# Substitutions in a minibinder against a Nocardia DUF6879 protein

The binder covers a mixed surface on a DUF6879 domain-containing protein from Nocardia: the start of the chain, a few strands with neighboring loops, and one face of a helix. All structures and binding outcomes here are computed predictions, not assay measurements.

Target sequence: MQLLRGNPWPELFGQCKREAFHLEVRDTYAVPDESEPFRRFLDNEPDENAWFEPWGNLVRATTERGVAVTRLRIVTVPHVDYQRWLLSLTALNIEAGENVRYLPRHRADDVPSDDFWLLDDRRVAFNLTDENGKAAGASALTTDPRIADQCRRVKERLWKLATPYAEYVVDVRK

Starting binder: QTLEQVIEETRELMEDVAQQARDDYAQRMADGKELPDDLRALRRAQLNAIKRIYDYLVRLKRKN

Backbone model:
């Protein structure tokens, strides 16, 4: 398993040929670039979300090459404030070309403890966390086929249960 | 490939990653280099990520 420092995502996505899939299983994350935008959301302040543009540009470049970028968010219902914020922003991910689905935790049976990226069903990346759950400043990458196969099985099972974002936001407003 | 085989192979991967960390530490010491504080934390986080996969697979086996 390889340690990747810095920002590995331009290179990791550049090597993708078919799909970059992300499973998100936590209700909250400690992401430094998100602290101030999230505070603005909680305070009902206007935000143009300029901080999203580097990610949006990377995703657009990737999807324009014909690579699917797919995201599944496992969420607790009722939604915590962090997830209410992400829901308000998910249109930005979709505009960049992501295919985003949501799955309430009570409808998900066996959810892994960690988020992962699965790249072309072959490469698995973890954003590493310390003992307190904070970002450790690196990612781990493996091509071990047994790990990749388990992540692929999780993806396929949970994706079928999940609801596309546009439908999900209509359902929760009802 | 059975879930039990994947569990055992994941355990072996954990051992290999732990050995990789020890080899890295030993090589740095042999080269007269200091061991950066963040390296130990990153190697621990790496091993813990695999451990969480292992624990998940064990949980799946217990349910079935």
């Amino acid at each position: 398993m390889q340690l990747l420092r810095g920002n590995p995502w331009p290179e990791l996505f550049g090597q993708c040929k078919r799909e970059a899939f992300h499973l998100e299983v936590r209700d909250t994350y400690a992401v430094p670039d998100e602290s101030e935008p999230f505070r603005r959301f909680l305070d009902n302040e206007p935000d143009e979300n300029a901080w999203f543009e580097p990610w949006g540009n990377l995703v657009r470049a990737t999807t324009e090459r014909g690579v699917a970028v797919t995201r599944l968010r496992i969420v607790t219902v009722p939604h915590v404030d962090y997830q209410r914020w992400l829901l308000s922003l998910t249109a930005l991910n979709i505009e960049a070309g992501e295919n985003v689905r949501y799955l309430p935790r009570h409808r998900a049976d066996d959810v892994p403890s960690d988020d992962f990226w699965l790249l072309d069903d072959r490469r698995v990346a973890f954003n590493l966390t310390d003992e307190n759950g904070k970002a450790a400043g690196a990612s781990a990458l493996t091509t071990d086929p047994r790990i990749a196969d388990q992540c692929r099985r999780v993806k396929e099972r949970l994706w079928k249960l999940a609801t596309p974002y546009a439908e999900y936001v209509v359902d929760v407003r009802k | 490939q059975t879930l039990e085989q994947v569990i055992e192979e994941t355990r072996e991967l954990m051992e290999d990653v732990a050995q990789q960390a020890r080899d890295d530490y030993a090589q740095r010491m042999a080269d007269g280099k200091e061991l950066p504080d963040d390296l130990r934390a990153l190697r621990r986080a790496q091993l813990n990520a695999i451990k969480r996969i292992y624990d998940y697979l064990v949980r799946l086996k217990r349910k079935n």

The 64-residue binder begins with its first helix touching target R146, I147 and Q150, while its second runs from target R5 past L128 and F126 to D110. Each mutant is built on, and compared with, the template, meaning the best design so far. Substitutions always refer to the binder.

## 1. V6A + I50V

V6A + I50V / the target: predicted unfavorable. In the template, V6 on the first helix rests against target Q150, and I50 on the second meets target M1. Both substitutions trim a hydrophobic side chain, and the mutant has no reliable placement. Lost packing is a plausible cause, at either position or both.

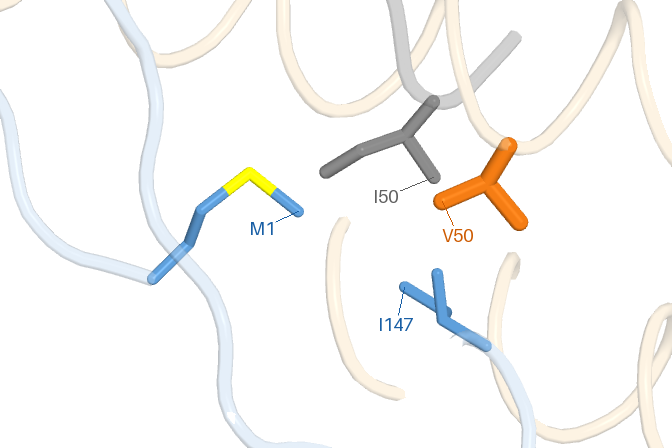
I50→V near target M1 and I147, with the old side chain gray, the new one orange and target residues blue. In every panel, a dashed line is a polar contact in that particular model; a bond that most other predictions lack is treated as absent in the text.

## 2. E9M + K61F

All told, the E9→M + K61→F variant is predicted to bind much more strongly. M9 touches target R146, as E9 did. K61, late in the second helix, had no steady partner, whereas F61 lies against target R146, I147 and Q150. The ring probably covers their nonpolar portions, though its effect is not separated from that of M9.

The pose also shifts. Binder Q1 and V6 reach target R146, and binder M14 reaches target M1. Binder L13, D38 and L42 let go of target I147, R5 and A138, respectively. This mutant becomes the template.

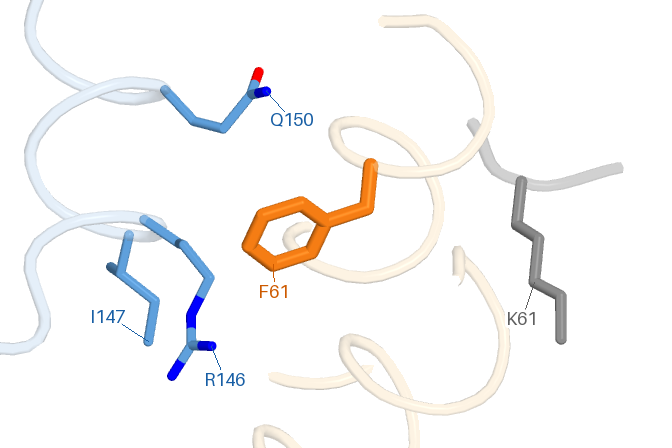
K61→F with target R146, I147 and Q150, the old binder laid onto the new pose.

## 3. L42E + F61L

Carrying L42→E + F61→L, the binder is predicted to bind far worse than the template. Position 42, in the second helix, trades contact with target A136 for a salt bridge to target R5. L61 keeps only Q150 of the ring's target partners, and binder Q1 and V6 lose target R146. Leucine may be too small to span this patch, although the new glutamate could also contribute.

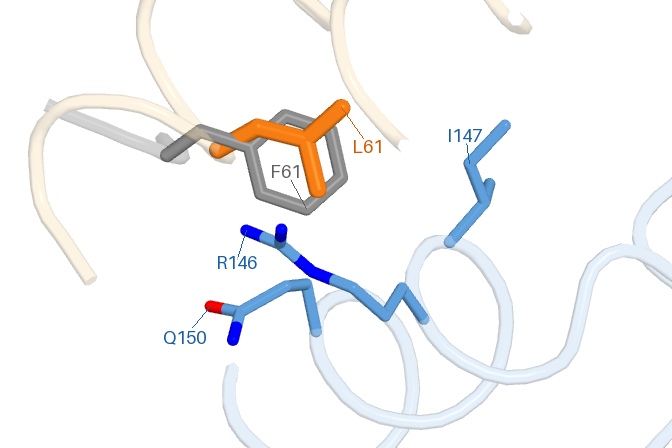
F61→L beside target R146, I147 and Q150.

## 4. Y56I + L60H + K63H

Y56→I + L60→H + K63→H / the target: predicted strongly unfavorable. Along the end of the template's second helix, Y56 meets target P112, L60 meets target Q150 and V154, and K63 pairs with target D110. The mutant cannot be docked with confidence. It gives up a broad ring, a nonpolar contact and a dependable positive charge together, so the cause remains unresolved.

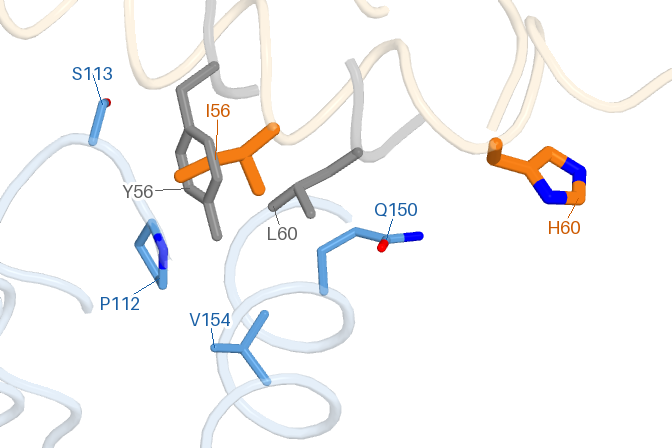
Y56→I + L60→H near target P112, S113, Q150 and V154, the mutant laid onto the template's pose.

## 5. Y56R + L57F + N64T

Overall, the Y56→R + L57→F + N64→T variant is predicted to bind much more weakly. Before the change, Y56 touches target P112, L57 touches target I147, and the terminal N64 hydrogen-bonds to target Q150. Afterward, the placement is uncertain. Arginine may suit the proline's surroundings poorly, or phenylalanine may crowd the target helix, but neither is tested alone.

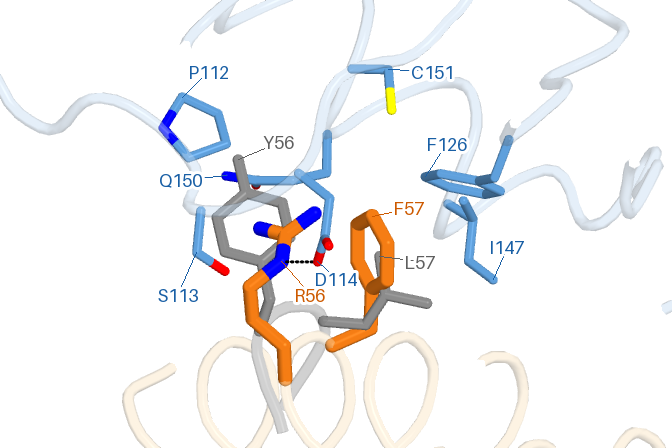
L57→F + Y56→R among target residues including P112, F126, I147 and C151.

## 6. M9D + M14F + Y56W

With M9→D + M14→F + Y56→W, the binder is predicted to bind better than the template. D9 keeps the contact with target R146 and adds a salt bridge. F14, also in the first helix, meets target M1 as methionine did. W56 retains target P112 and extends to F116, F126 and C151, while binder L60 loses target V154.

The larger ring seems to fill a hydrophobic recess, and the aspartate complements the arginine's charge; either or both could explain the gain. All three substitutions enter the template.

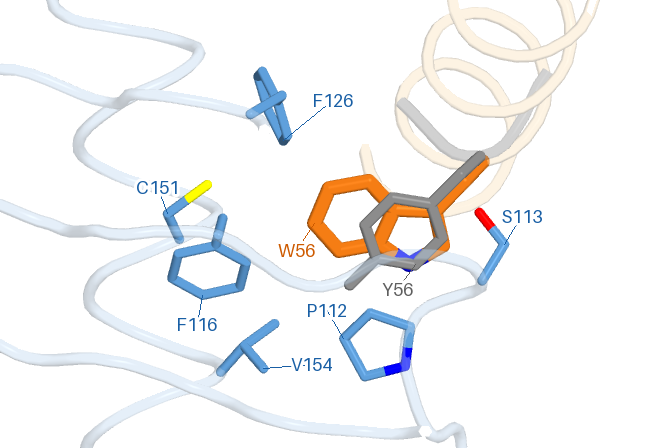
Y56→W with target P112, S113, F116, F126, C151 and V154.

## 7. L13F + A49Q + N64S

L13→F + A49→Q + N64→S / the target: predicted strongly unfavorable. The template sets L13 against target D144, A49 against target L128, and N64 in a hydrogen bond with target Q150. No dependable binding arrangement emerges for the mutant. A49 sits midway along the second helix, where glutamine may be too long, though the bulkier F13 and shorter S64 are also suspects.

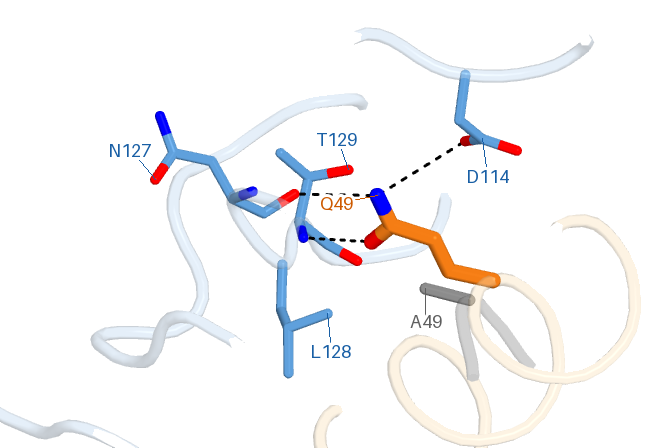
A49→Q near target D114, N127, L128 and T129.

## 8. R28H + I50M

Taken together, R28→H + I50→M gives weaker predicted binding. R28, in the first helix, touches target R5 despite their like charges, and H28 has no steady partner. M50 meets target L128, just as I50 does in the template. Removing the apparent repulsion brings no net benefit here. The lost contact may matter, or flexible methionine may fit less snugly than isoleucine.

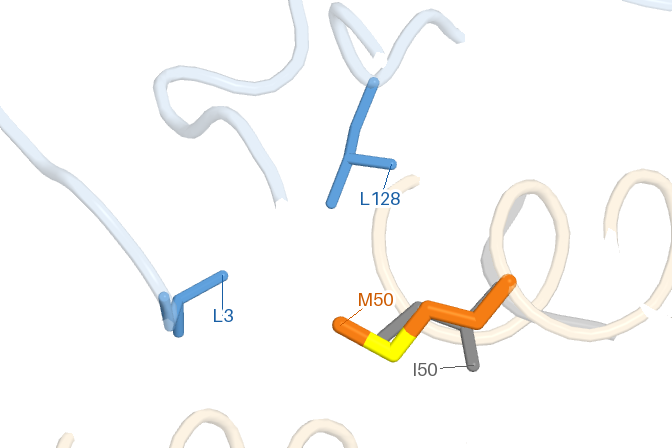
I50→M beside target L3 and L128.

## 9. Q1E + F14I

Carrying Q1→E + F14→I, the binder is predicted to bind about like the template, which stays in place. At the binder's N-terminus, a hydrogen bond to target R146 becomes a salt bridge. I14 maintains the contact with target M1, while binder R52 loses target S113. A further acid may add little where binder D9 already pairs with the arginine, and position 14 appears not to require a ring.

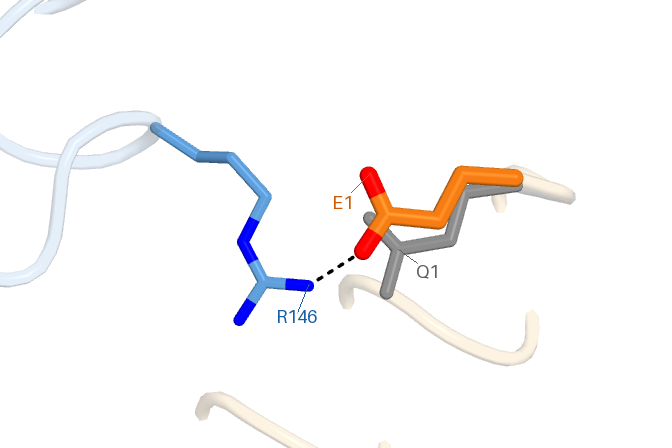
Q1→E next to target R146.

## 10. V17I + N48H

V17→I + N48→H / the target: essentially no predicted effect. V17, in the first helix, touches target M1 and L3, and I17 extends this to target Q2 and A140. Neither residue at 48 engages the target steadily. There seems to be room for another methyl group at 17, but the added contacts bring no clear gain, and the template is unchanged.

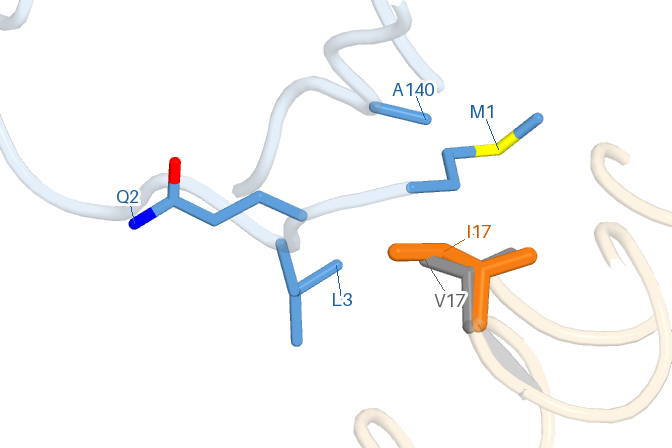
V17→I with target M1, Q2, L3 and A140.

## 11. L13I + D16T

All told, the L13→I + D16→T variant is predicted to bind much as the template does. I13 keeps leucine's contact with target D144 and also reaches target M1 and I147. Position 16, a turn further along the first helix, only grazes target M1 as either residue. A similarly sized hydrophobe at 13 and a peripheral change at 16 appear tolerated; neither is adopted.

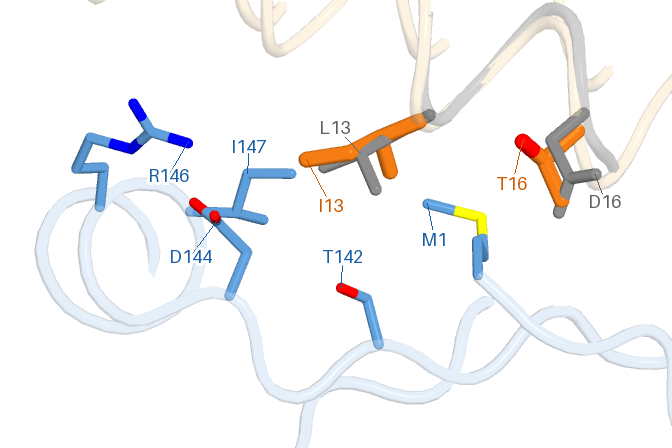
L13→I + D16→T near target M1, T142, D144, R146 and I147.

## 12. D9E + F61R

With D9→E + F61→R, the binder is predicted to bind far worse than the template. Both positions face target R146, D9 through a salt bridge and F61 through packing that extends to target I147 and Q150. The mutant finds no convincing pose. Since E9 preserves the charge, R61 is the likelier cause: it replaces the ring with a positive group beside a target arginine. This fits the leucine result, though neither mutant isolates position 61.

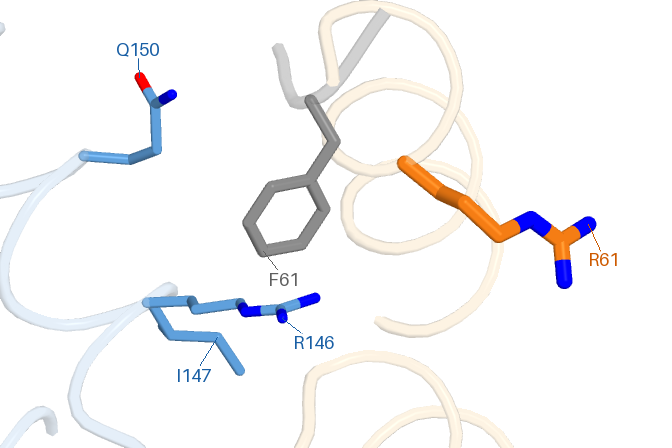
F61→R near target R146, I147 and Q150.

## 13. V17L + L42S + A49T

V17→L + L42→S + A49→T / the target: predicted roughly neutral. L17 adds target A140 to the existing M1 and L3 contacts. S42 replaces leucine's packing against target A136 with a hydrogen bond to its backbone. T49 stays against target L128 and hydrogen-bonds to the backbone of target T129. Small hydroxyl side chains seem acceptable along this loop, unless gains and losses cancel. The template stands.

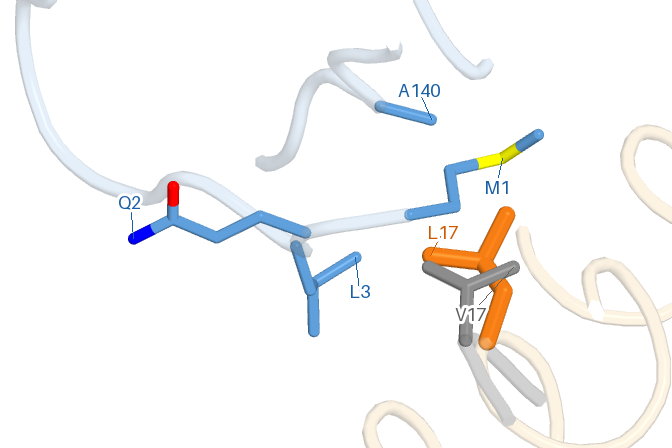
V17→L with target M1, Q2, L3 and A140.

## 14. R28W + Q46T + N64W

On balance, the R28→W + Q46→T + N64→W variant is predicted to bind more weakly. W28 still touches target R5, now without like-charge repulsion. In the second helix, Q46 lies against target L128 and A136 and hydrogen-bonds to the A136 backbone; the shorter T46 only brushes them. W64 likewise gives up the hydrogen bond to target Q150.

Elsewhere, binder W56 trades target F116 for D110 and V154, binder L60 gains target D110, and binder R52 loses its packing against target S113 and D114. The lost amide hydrogen bonds plausibly contribute, as may this rearrangement.

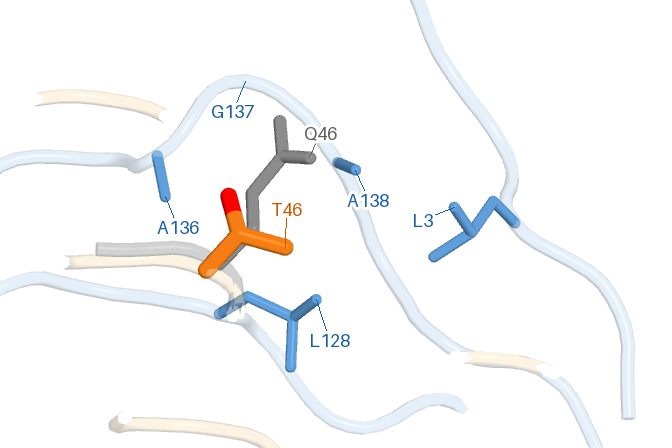
Q46→T among target L3, L128, A136, G137 and A138.

## 15. A49I + R52T + N64D

Carrying A49→I + R52→T + N64→D, the binder is predicted to bind far worse than the template, and its position becomes unreliable. The template's R52 touches target S113, forms a salt bridge with target D114 and hydrogen-bonds to the target T129 backbone. Threonine has neither the charge nor the reach for this. In addition, I49 may crowd target L128, and D64 cannot donate a side-chain hydrogen bond to target Q150 as asparagine can.

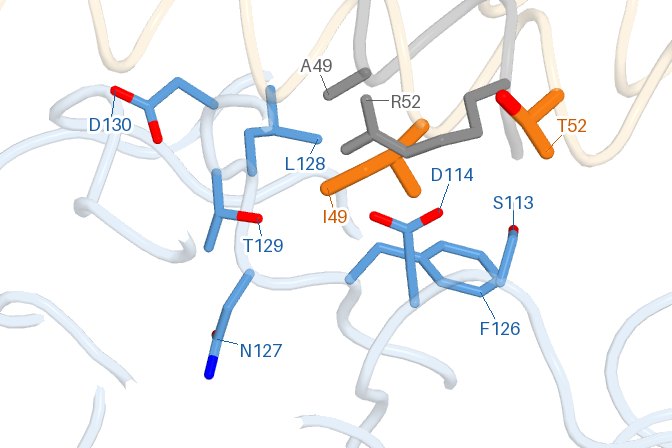
R52→T + A49→I near target S113, D114, L128 and T129, the mutant laid onto the template's pose.

## 16. V6L + Q20Y + N48R

V6→L + Q20→Y + N48→R / the target: predicted unfavorable. L6 touches target R146 as valine did, but binder D9 loses its packing there. Q20, in the first helix, hydrogen-bonds to the backbone of target M1 and L3; Y20 keeps only a side-chain contact with L3. R48 gains a salt bridge to target E131, where asparagine had no steady partner. That pair apparently fails to offset the losses, of which the backbone bonds may matter most.

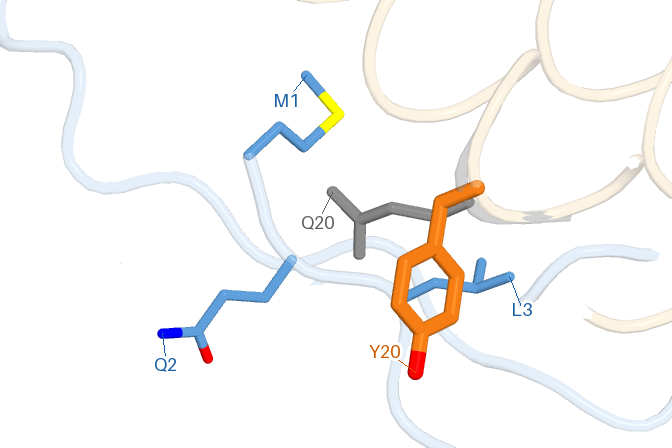
Q20→Y beside target M1, Q2 and L3.

## What the predictions favor against this target

The best design is mutant 6, which differs from the start by E9→D, M14→F, Y56→W and K61→F. It has a confidently modelled interface and is predicted to bind far better than the starting binder.

Final binder: QTLEQVIEDTRELFEDVAQQARDDYAQRMADGKELPDDLRALRRAQLNAIKRIYDWLVRLFRKN

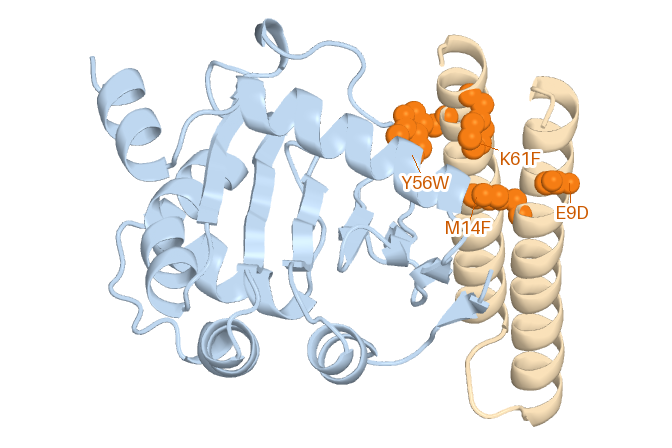
The whole final complex, with the target pale blue, the binder pale orange and side chains that differ from the start as orange spheres.

Every mutant combines substitutions, so preferences at single positions are inferences. The predictions favor two aromatic anchors on the binder's second helix: tryptophan at 56 against target P112, F116, F126 and C151, and phenylalanine at 61 across target R146, I147 and Q150. Smaller aliphatic residues and arginine at either position appear only in mutants with much weaker predicted binding.

Around these anchors, the favored binder pairs D9 with target R146, R52 with target D114, and K63 with target D110. It keeps the amides Q20 and Q46 for target backbone hydrogen bonds, and N64 for target Q150. Against target L128, it places isoleucine at 50 and a small residue, alanine or threonine, at 49. Binder positions 13, 14 and 17 accept more than one hydrophobe near the target's N-terminus.

The predictions argue against bulk at 49, shortening R52, and trading backbone hydrogen bonds for peripheral contacts. New salt bridges from binder positions 1, 42 and 48 come with no net predicted gain, so an extra contact is not in itself a reason to keep a substitution.